The target is ribosome-binding factor A from Bacteroidota.

Target sequence: MDSLRTTKISRLLQKELGELFRLETQKMRGMMISVTEVRVSPDLSIARVYLSIFPEDNSKAVIKAIQERAATVRFDLGKQVGSQLRKIPELIFHLDTSISYAERIDELLRQNPTSPVSEDEEQ

Starting antibody Fv, numbered sequentially along each chain: VH: QVQLVQSGAEVKKPGASVKVSCKAFGYSFTNSDMHWVRQAPGQGLEWVGWIFYGIGETNYAQKFQGRVTMTRDTSISTAYMELSRLRSDDTAVYYCARVPFFSRGDIIWGQGTMVTVSS VL: DIQMTQSPSSVSASVGDRVTIACRASESIRNELNWYQQRPGKAPQLLIYAATSLLSGVPSRFSGSGSGTDFTLTINSLQPEDFATYYCQQDYVESWTFGGGTKLEIK

Modelled complex:
Amino acid sequence: MDSLRTTKISRLLQKELGELFRLETQKMRGMMISVTEVRVSPDLSIARVYLSIFPEDNSKAVIKAIQERAATVRFDLGKQVGSQLRKIPELIFHLDTSISYAERIDELLRQNPTSPVSEDEEQ
Amino acid sequence: QVQLVQSGAEVKKPGASVKVSCKAFGYSFTNSDMHWVRQAPGQGLEWVGWIFYGIGETNYAQKFQGRVTMTRDTSISTAYMELSRLRSDDTAVYYCARVPFFSRGDIIWGQGTMVTVSS
Amino acid sequence: DIQMTQSPSSVSASVGDRVTIACRASESIRNELNWYQQRPGKAPQLLIYAATSLLSGVPSRFSGSGSGTDFTLTINSLQPEDFATYYCQQDYVESWTFGGGTKLEIK
């Protein structure tokens, strides 16, 4: 599998996983979870999913809770992308500590310029 | 097998406080939300608030702000809801309910705790 | 707050009847709608999650439909044990709200 196809799949998975986490965090006001990167193995067996979690004090507990539910997240992902992918990779979640808090907030504000950071805006 | 066991019924006078416990068996509590819901006799279900058990973050329904405190003790797998300045209209059954991340209908309810507030 | 409007408040029906209960959200909650059954003196029991997903062990005569703002619970071929109160509940956000309930009475 060449790097062009894995790049397209990684972007698809990043988008769809980002949406799943956004919907889930609506149930936990005051928490932000962003999918910063997805790295898919060449054979599509594994996707490494990098998460930025705010507040940072919560991040270890939250990443552990997400990993315990990885099969459920994978099943939900398959419902969203099953028409586009014949194989849904196993998900391994990693904490992304490379992005500063200020950079993360600036990025989220650019994505949602008309709403409070803690609320989703439909469309 | 997962089970939530709540503390026993309480009778209180107006102005007092009550603290209801909810102990988990067969599950790690560290990675779950705990919701509290009440039901007055003959009435519907009313959300009181929630606590994220792992780090103790809380959110309360506005009706209960300033009167309710939710806490937990991770060493004994127990969550608590304390309601202060009790009034007769706080008479209700109080339930705890556990919700994991990405729940697929695996919500677990406690058996309920009757709290009666009377003069 | 997301308001949940449930109707009817009560219904009388006979064994074998088809009963439909409606629930409306004040804003879109996508499919994040649960249905509970509650017998007198018992905790609520989940029947359906995510609007349409039947919980394991729940009889197939129960079904849920809808998305967005309008949802229904249907009981096909009502049985005597279905005499209970039914609640819809949104979990789209952490601050849950419940419908007012529907008391199902057997004629």

All structures and binding effects described here are computed predictions, not laboratory measurements.

## Round 1: CDR-H2 and CDR-L3

Q: What do heavy G54V, heavy E57K and light E94S do to the starting design?

A: Predicted affinity is higher, and this variant becomes the reference, the design on which further changes are made. Heavy Gly54 has no stable target contact, whereas valine supplies a hydrophobic side chain against target Ala61 and Val62. Heavy Lys57 grazes target Arg29 and Gly30, where glutamate made no lasting contact. Light Ser94 trades the old glutamate's packing and its salt bridge with target Arg29 for a hydrogen bond to the backbone of target Lys27. The valine may contribute, but the three effects cannot be separated.

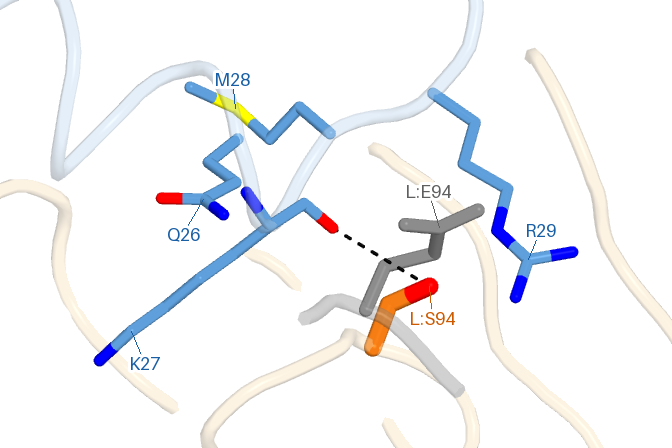
Light E94S beside target Lys27 and Arg29, with the old side chain gray, the new one orange and target residues blue. Here and below, any dashes link polar atoms that lie close in one sampled model; the text follows the consensus of the predictions, so the two can differ.

## Round 2: Proline in CDR-H3

Q: How does heavy F102P compare with the reference?

A: It lowers predicted affinity and is dropped. Heavy Phe102 rests against target Phe21, Glu24 and Val73, and its backbone hydrogen-bonds to target Glu24 and Arg69. Proline reaches target Ile66 but loses Phe21 and, having no backbone NH, the bond to Glu24. The salt bridge from heavy Asp106 to target Arg69 also disappears, suggesting that the disturbance spreads along the loop.

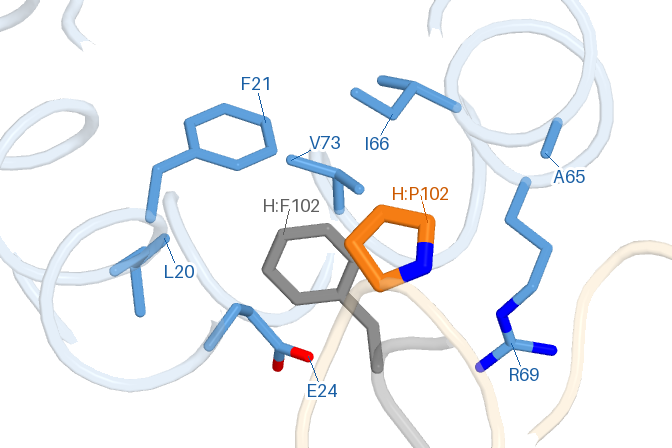
Heavy F102P among target Phe21, Glu24, Ile66, Arg69 and Val73.

## Round 3: CDR-H3 and CDR-L1

Q: What follows from combining heavy P100Q, heavy S103T and light R30S?

A: Predicted affinity is far lower, so the reference stands. In the reference, heavy Pro100 lies against target Arg69, heavy Ser103 brushes the same residue, and light Arg30 leans on target Leu23. The variant cannot be placed reliably on the target. Losing proline may loosen CDR-H3, though any of the changes could be responsible.

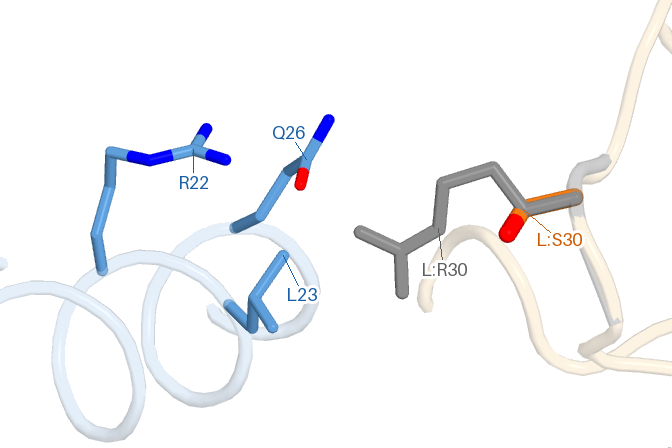
Light R30S, overlaid on the reference pose, near target Arg22, Leu23 and Gln26.

## Round 4: Shorter polar side chains

Q: How does the design fare with heavy K57N, heavy R104S and light Y92T?

A: The variant has much lower predicted affinity and is set aside. Heavy Arg104 lies along target Thr72 and forms a salt bridge with target Asp76, and the short, neutral serine replaces neither interaction. Light Thr92 gives up the tyrosine's packing and hydrogen bond with target Gln26. Heavy Asn57 gains a hydrogen bond to the backbone of target Arg29, but the new contacts apparently cannot offset the losses.

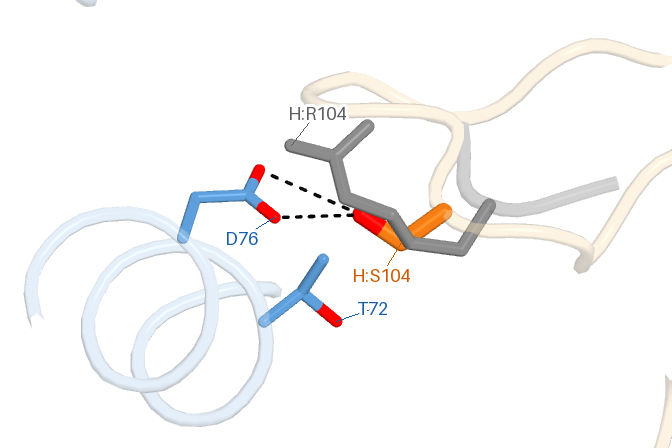
Heavy R104S with target Thr72 and Asp76.

## Round 5: Arginine in CDR-H3

Q: What is the effect of heavy F102R alone?

A: Predicted affinity falls sharply, and heavy Phe102 stays. No trustworthy bound structure emerges, so the arginine's contacts are unknown. A flexible, charged side chain is probably a poor substitute for an aromatic ring beside the hydrophobic target residues Phe21 and Val73.

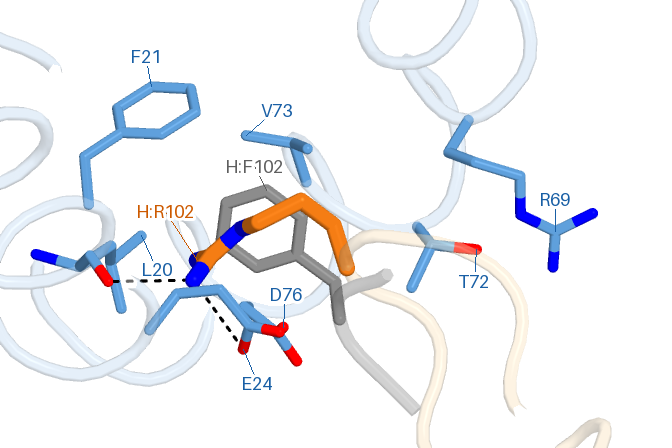
Heavy F102R near target Phe21, Glu24, Val73 and Asp76.

## Round 6: CDR-H1 and CDR-H3

Q: What if heavy N31K accompanies heavy F102R?

A: Predicted affinity is again far lower than for the reference, and neither change is kept. Heavy Asn31 sits against target Ala65 and Arg69 in the reference, but the variant's placement is too uncertain to describe. Since F102R alone gives a large drop, this round says little about the lysine.

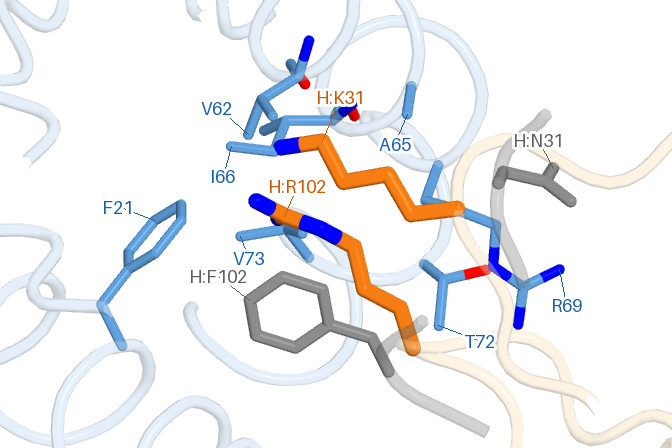
Heavy F102R and N31K, overlaid on the reference pose, with target Phe21, Ala65, Arg69 and Val73.

## Round 7: Arginines in CDR-L3

Q: Where do light Y92R and light S94R leave the design?

A: Predicted affinity is about the same, and the reference is retained. Light Arg94 forms a salt bridge with target Glu24, but it also brings positive charge close to target Lys27, whose backbone the serine had bonded. Light Arg92 loses the tyrosine's hold on target Gln26, and light Glu32 loses its salt bridge with target Lys27. Gains and losses appear to cancel.

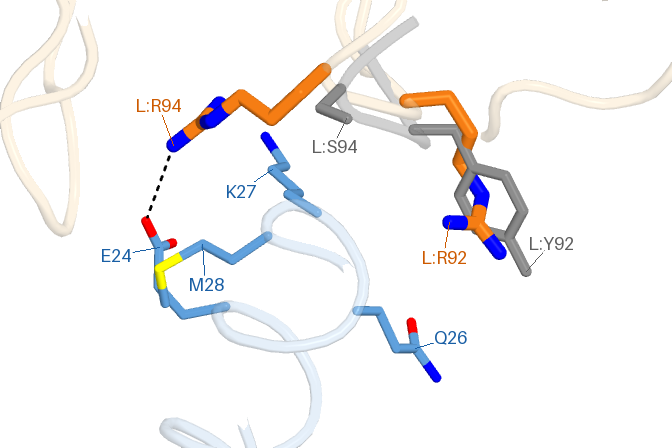
Light S94R and Y92R beside target Glu24, Gln26 and Lys27.

## Round 8: CDR-H2 and CDR-H3

Q: What happens with heavy I55F, K57G and D106Y together?

A: They give far lower predicted affinity and are discarded. In the reference, heavy Ile55 contacts target Asn58, heavy Lys57 skims the target, and heavy Asp106 pairs with target Arg69. Tyrosine cannot supply that negative charge, which is one plausible cost. Without a dependable model of this complex, the cause remains open.

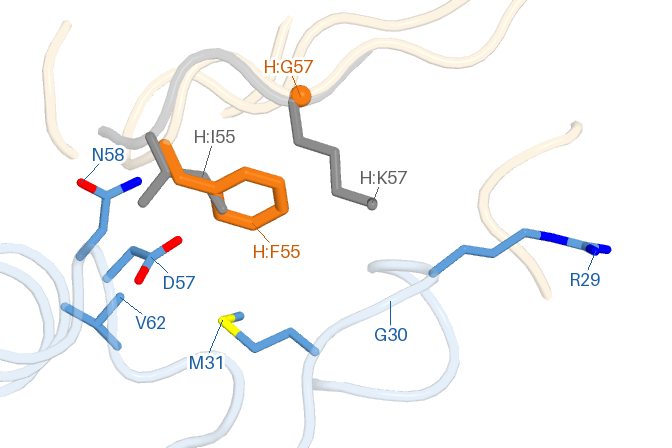
Heavy I55F and K57G near target Arg29, Gly30, Met31 and Asn58.

## Round 9: Isoleucine in CDR-H2

Q: How does heavy F52I affect the prediction?

A: Predicted affinity rises, and the change joins the reference. Heavy Phe52 touches target Met28 and Met31, while isoleucine keeps only Met31 here. Heavy Phe101 also loses contact with target Ile66, so the contacts do not explain the gain. A smaller hydrophobic side chain may simply fit more easily beside this target loop.

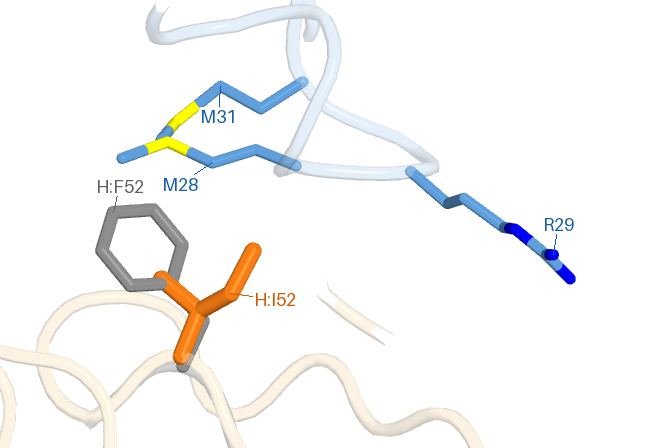
Heavy F52I with target Met28, Arg29 and Met31.

## Round 10: Leucine in CDR-H1

Q: What does heavy D33L do?

A: The result is higher predicted affinity, and leucine is carried forward. Heavy Asp33 hardly reaches target Met28, whereas leucine packs against it. Replacing a charge with a nonpolar surface beside methionine is a likely benefit. Elsewhere, heavy Trp50 gains contact with target Arg29, while light Tyr92 and Ser94 lose hydrogen bonds to target Gln26 and Lys27, respectively.

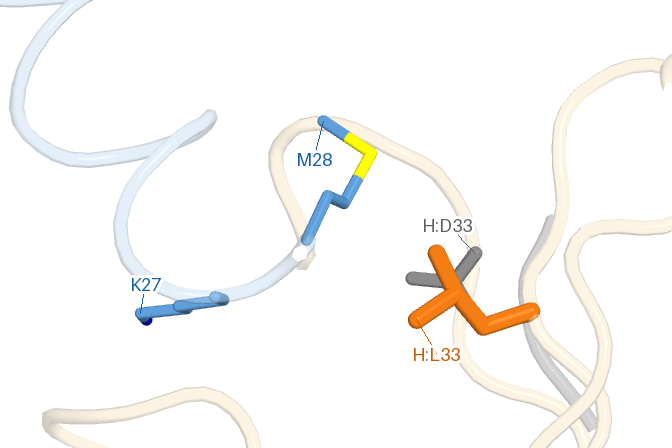
Heavy D33L beside target Lys27 and Met28.

## Round 11: CDR-H3, CDR-L1 and CDR-L3

Q: How do heavy P100L, light R30G and light D91S perform together?

A: Predicted affinity is much lower, and none is adopted. The changes remove the proline that meets target Arg69, the arginine that meets target Leu23, and an aspartate in slight contact with target Lys27. The new binding geometry is unresolved. Round 3 also replaces heavy Pro100 and light Arg30, suggesting that at least one matters, though neither is tested alone.

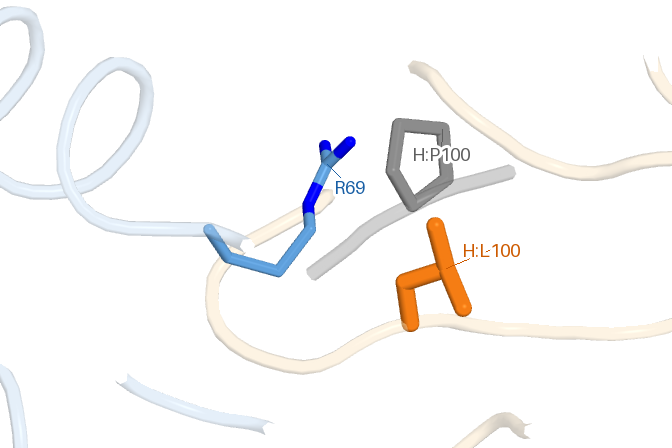
Heavy P100L next to target Arg69.

## Round 12: CDR-H1 and CDR-L3

Q: What comes of heavy L33F with light Y92H?

A: Predicted affinity is higher, and both changes enter the reference. Heavy Phe33 keeps the leucine's contact with target Met28 and extends to target Lys27. Light His92 only grazes the target, giving up the tyrosine's packing and backbone hydrogen bond with target Gln26. Heavy Asn59 gains a hydrogen bond to target Arg29, and heavy Val54 loses contact with target Val62. The broader phenylalanine surface may drive the gain, but its effect is not isolated.

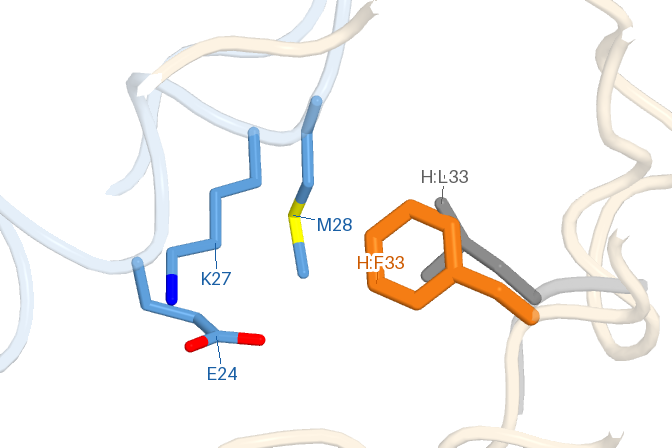
Heavy L33F with target Glu24, Lys27 and Met28.

## Round 13: Tryptophans in CDR-L3

Q: How does the design respond to light D91W and light S94W?

A: Predicted affinity is essentially unchanged, so the reference stays. Light Trp91 packs against target Lys27 in place of the aspartate's backbone hydrogen bond. Light Trp94 preserves the serine's contacts with target Gln26 and Lys27 and adds Arg29. However, heavy Trp50 loses target Arg29, and heavy Arg104 loses its salt bridge with target Asp76. The added bulk seems only to exchange contacts.

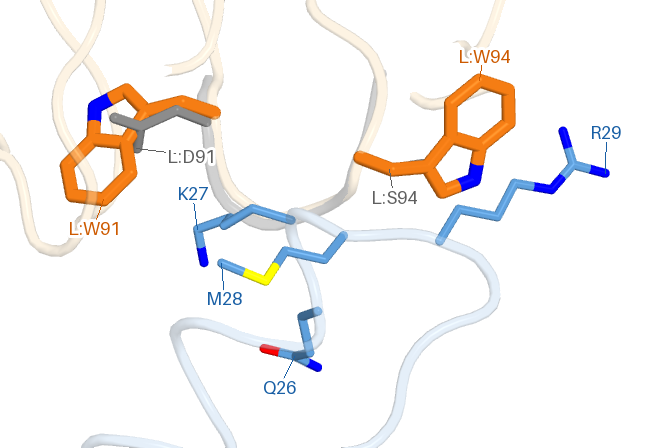
Light S94W and D91W beside target Gln26, Lys27 and Arg29.

## Round 14: Tyrosine in CDR-H3

Q: What does adding a hydroxyl through heavy F102Y do?

A: It makes predicted affinity far lower, and phenylalanine is kept. Tyrosine hydrogen-bonds to target Asp76 but loses the packing against target Phe21 and the backbone bond to target Glu24. Heavy Arg104 gains a salt bridge with target Glu24 while approaching the like charge of target Lys27. The hydroxyl may draw the ring out of its hydrophobic seat.

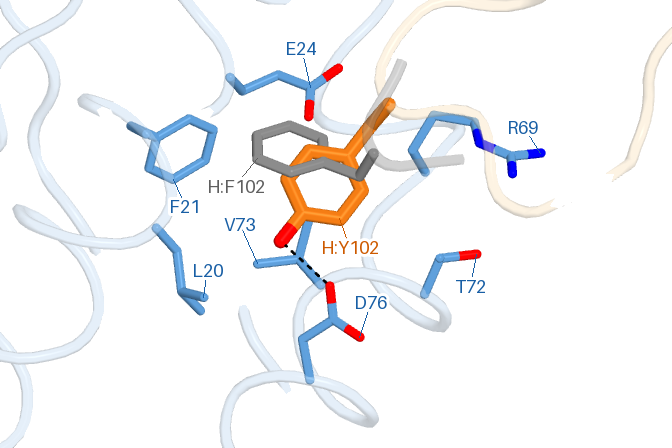
Heavy F102Y among target Phe21, Glu24, Val73 and Asp76.

## The resulting design

The best design is the reference from round 12, with far higher predicted affinity than the start. It carries heavy D33F, F52I, G54V and E57K, plus light Y92H and E94S.

Its sequence: VH: QVQLVQSGAEVKKPGASVKVSCKAFGYSFTNSFMHWVRQAPGQGLEWVGWIIYVIGKTNYAQKFQGRVTMTRDTSISTAYMELSRLRSDDTAVYYCARVPFFSRGDIIWGQGTMVTVSS VL: DIQMTQSPSSVSASVGDRVTIACRASESIRNELNWYQQRPGKAPQLLIYAATSLLSGVPSRFSGSGSGTDFTLTINSLQPEDFATYYCQQDHVSSWTFGGGTKLEIK

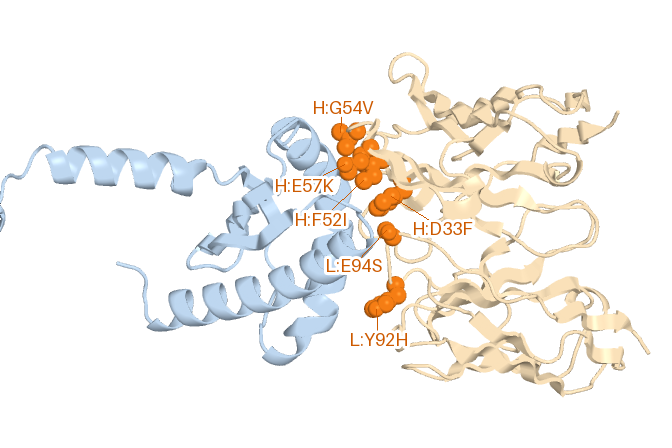
The whole final complex, with the target pale blue, the binder pale orange and side chains that differ from the start as orange spheres.

## What this target wants

The predictions favor phenylalanine at heavy 102, seated against target Phe21 and Val73. Around it, they favor keeping heavy Pro100, Phe101 and Asp106 at target Arg69, and heavy Arg104 paired with target Asp76, although that advice rests on contacts and combined changes.

Near target Met28, they favor hydrophobic side chains: leucine or phenylalanine at heavy 33, and isoleucine over phenylalanine at heavy 52. Heavy Val54 adds packing against target Ala61. Light Arg30 meets target Leu23 and light Glu32 pairs with target Lys27, while light 91, 92 and 94 accept varied side chains, with no net gain from the arginine or tryptophan pairs.

The predictions argue against proline, arginine or tyrosine at heavy 102, aspartate at heavy 33, and combinations that replace heavy Pro100 and light Arg30 or remove the charged side chains of CDR-H3.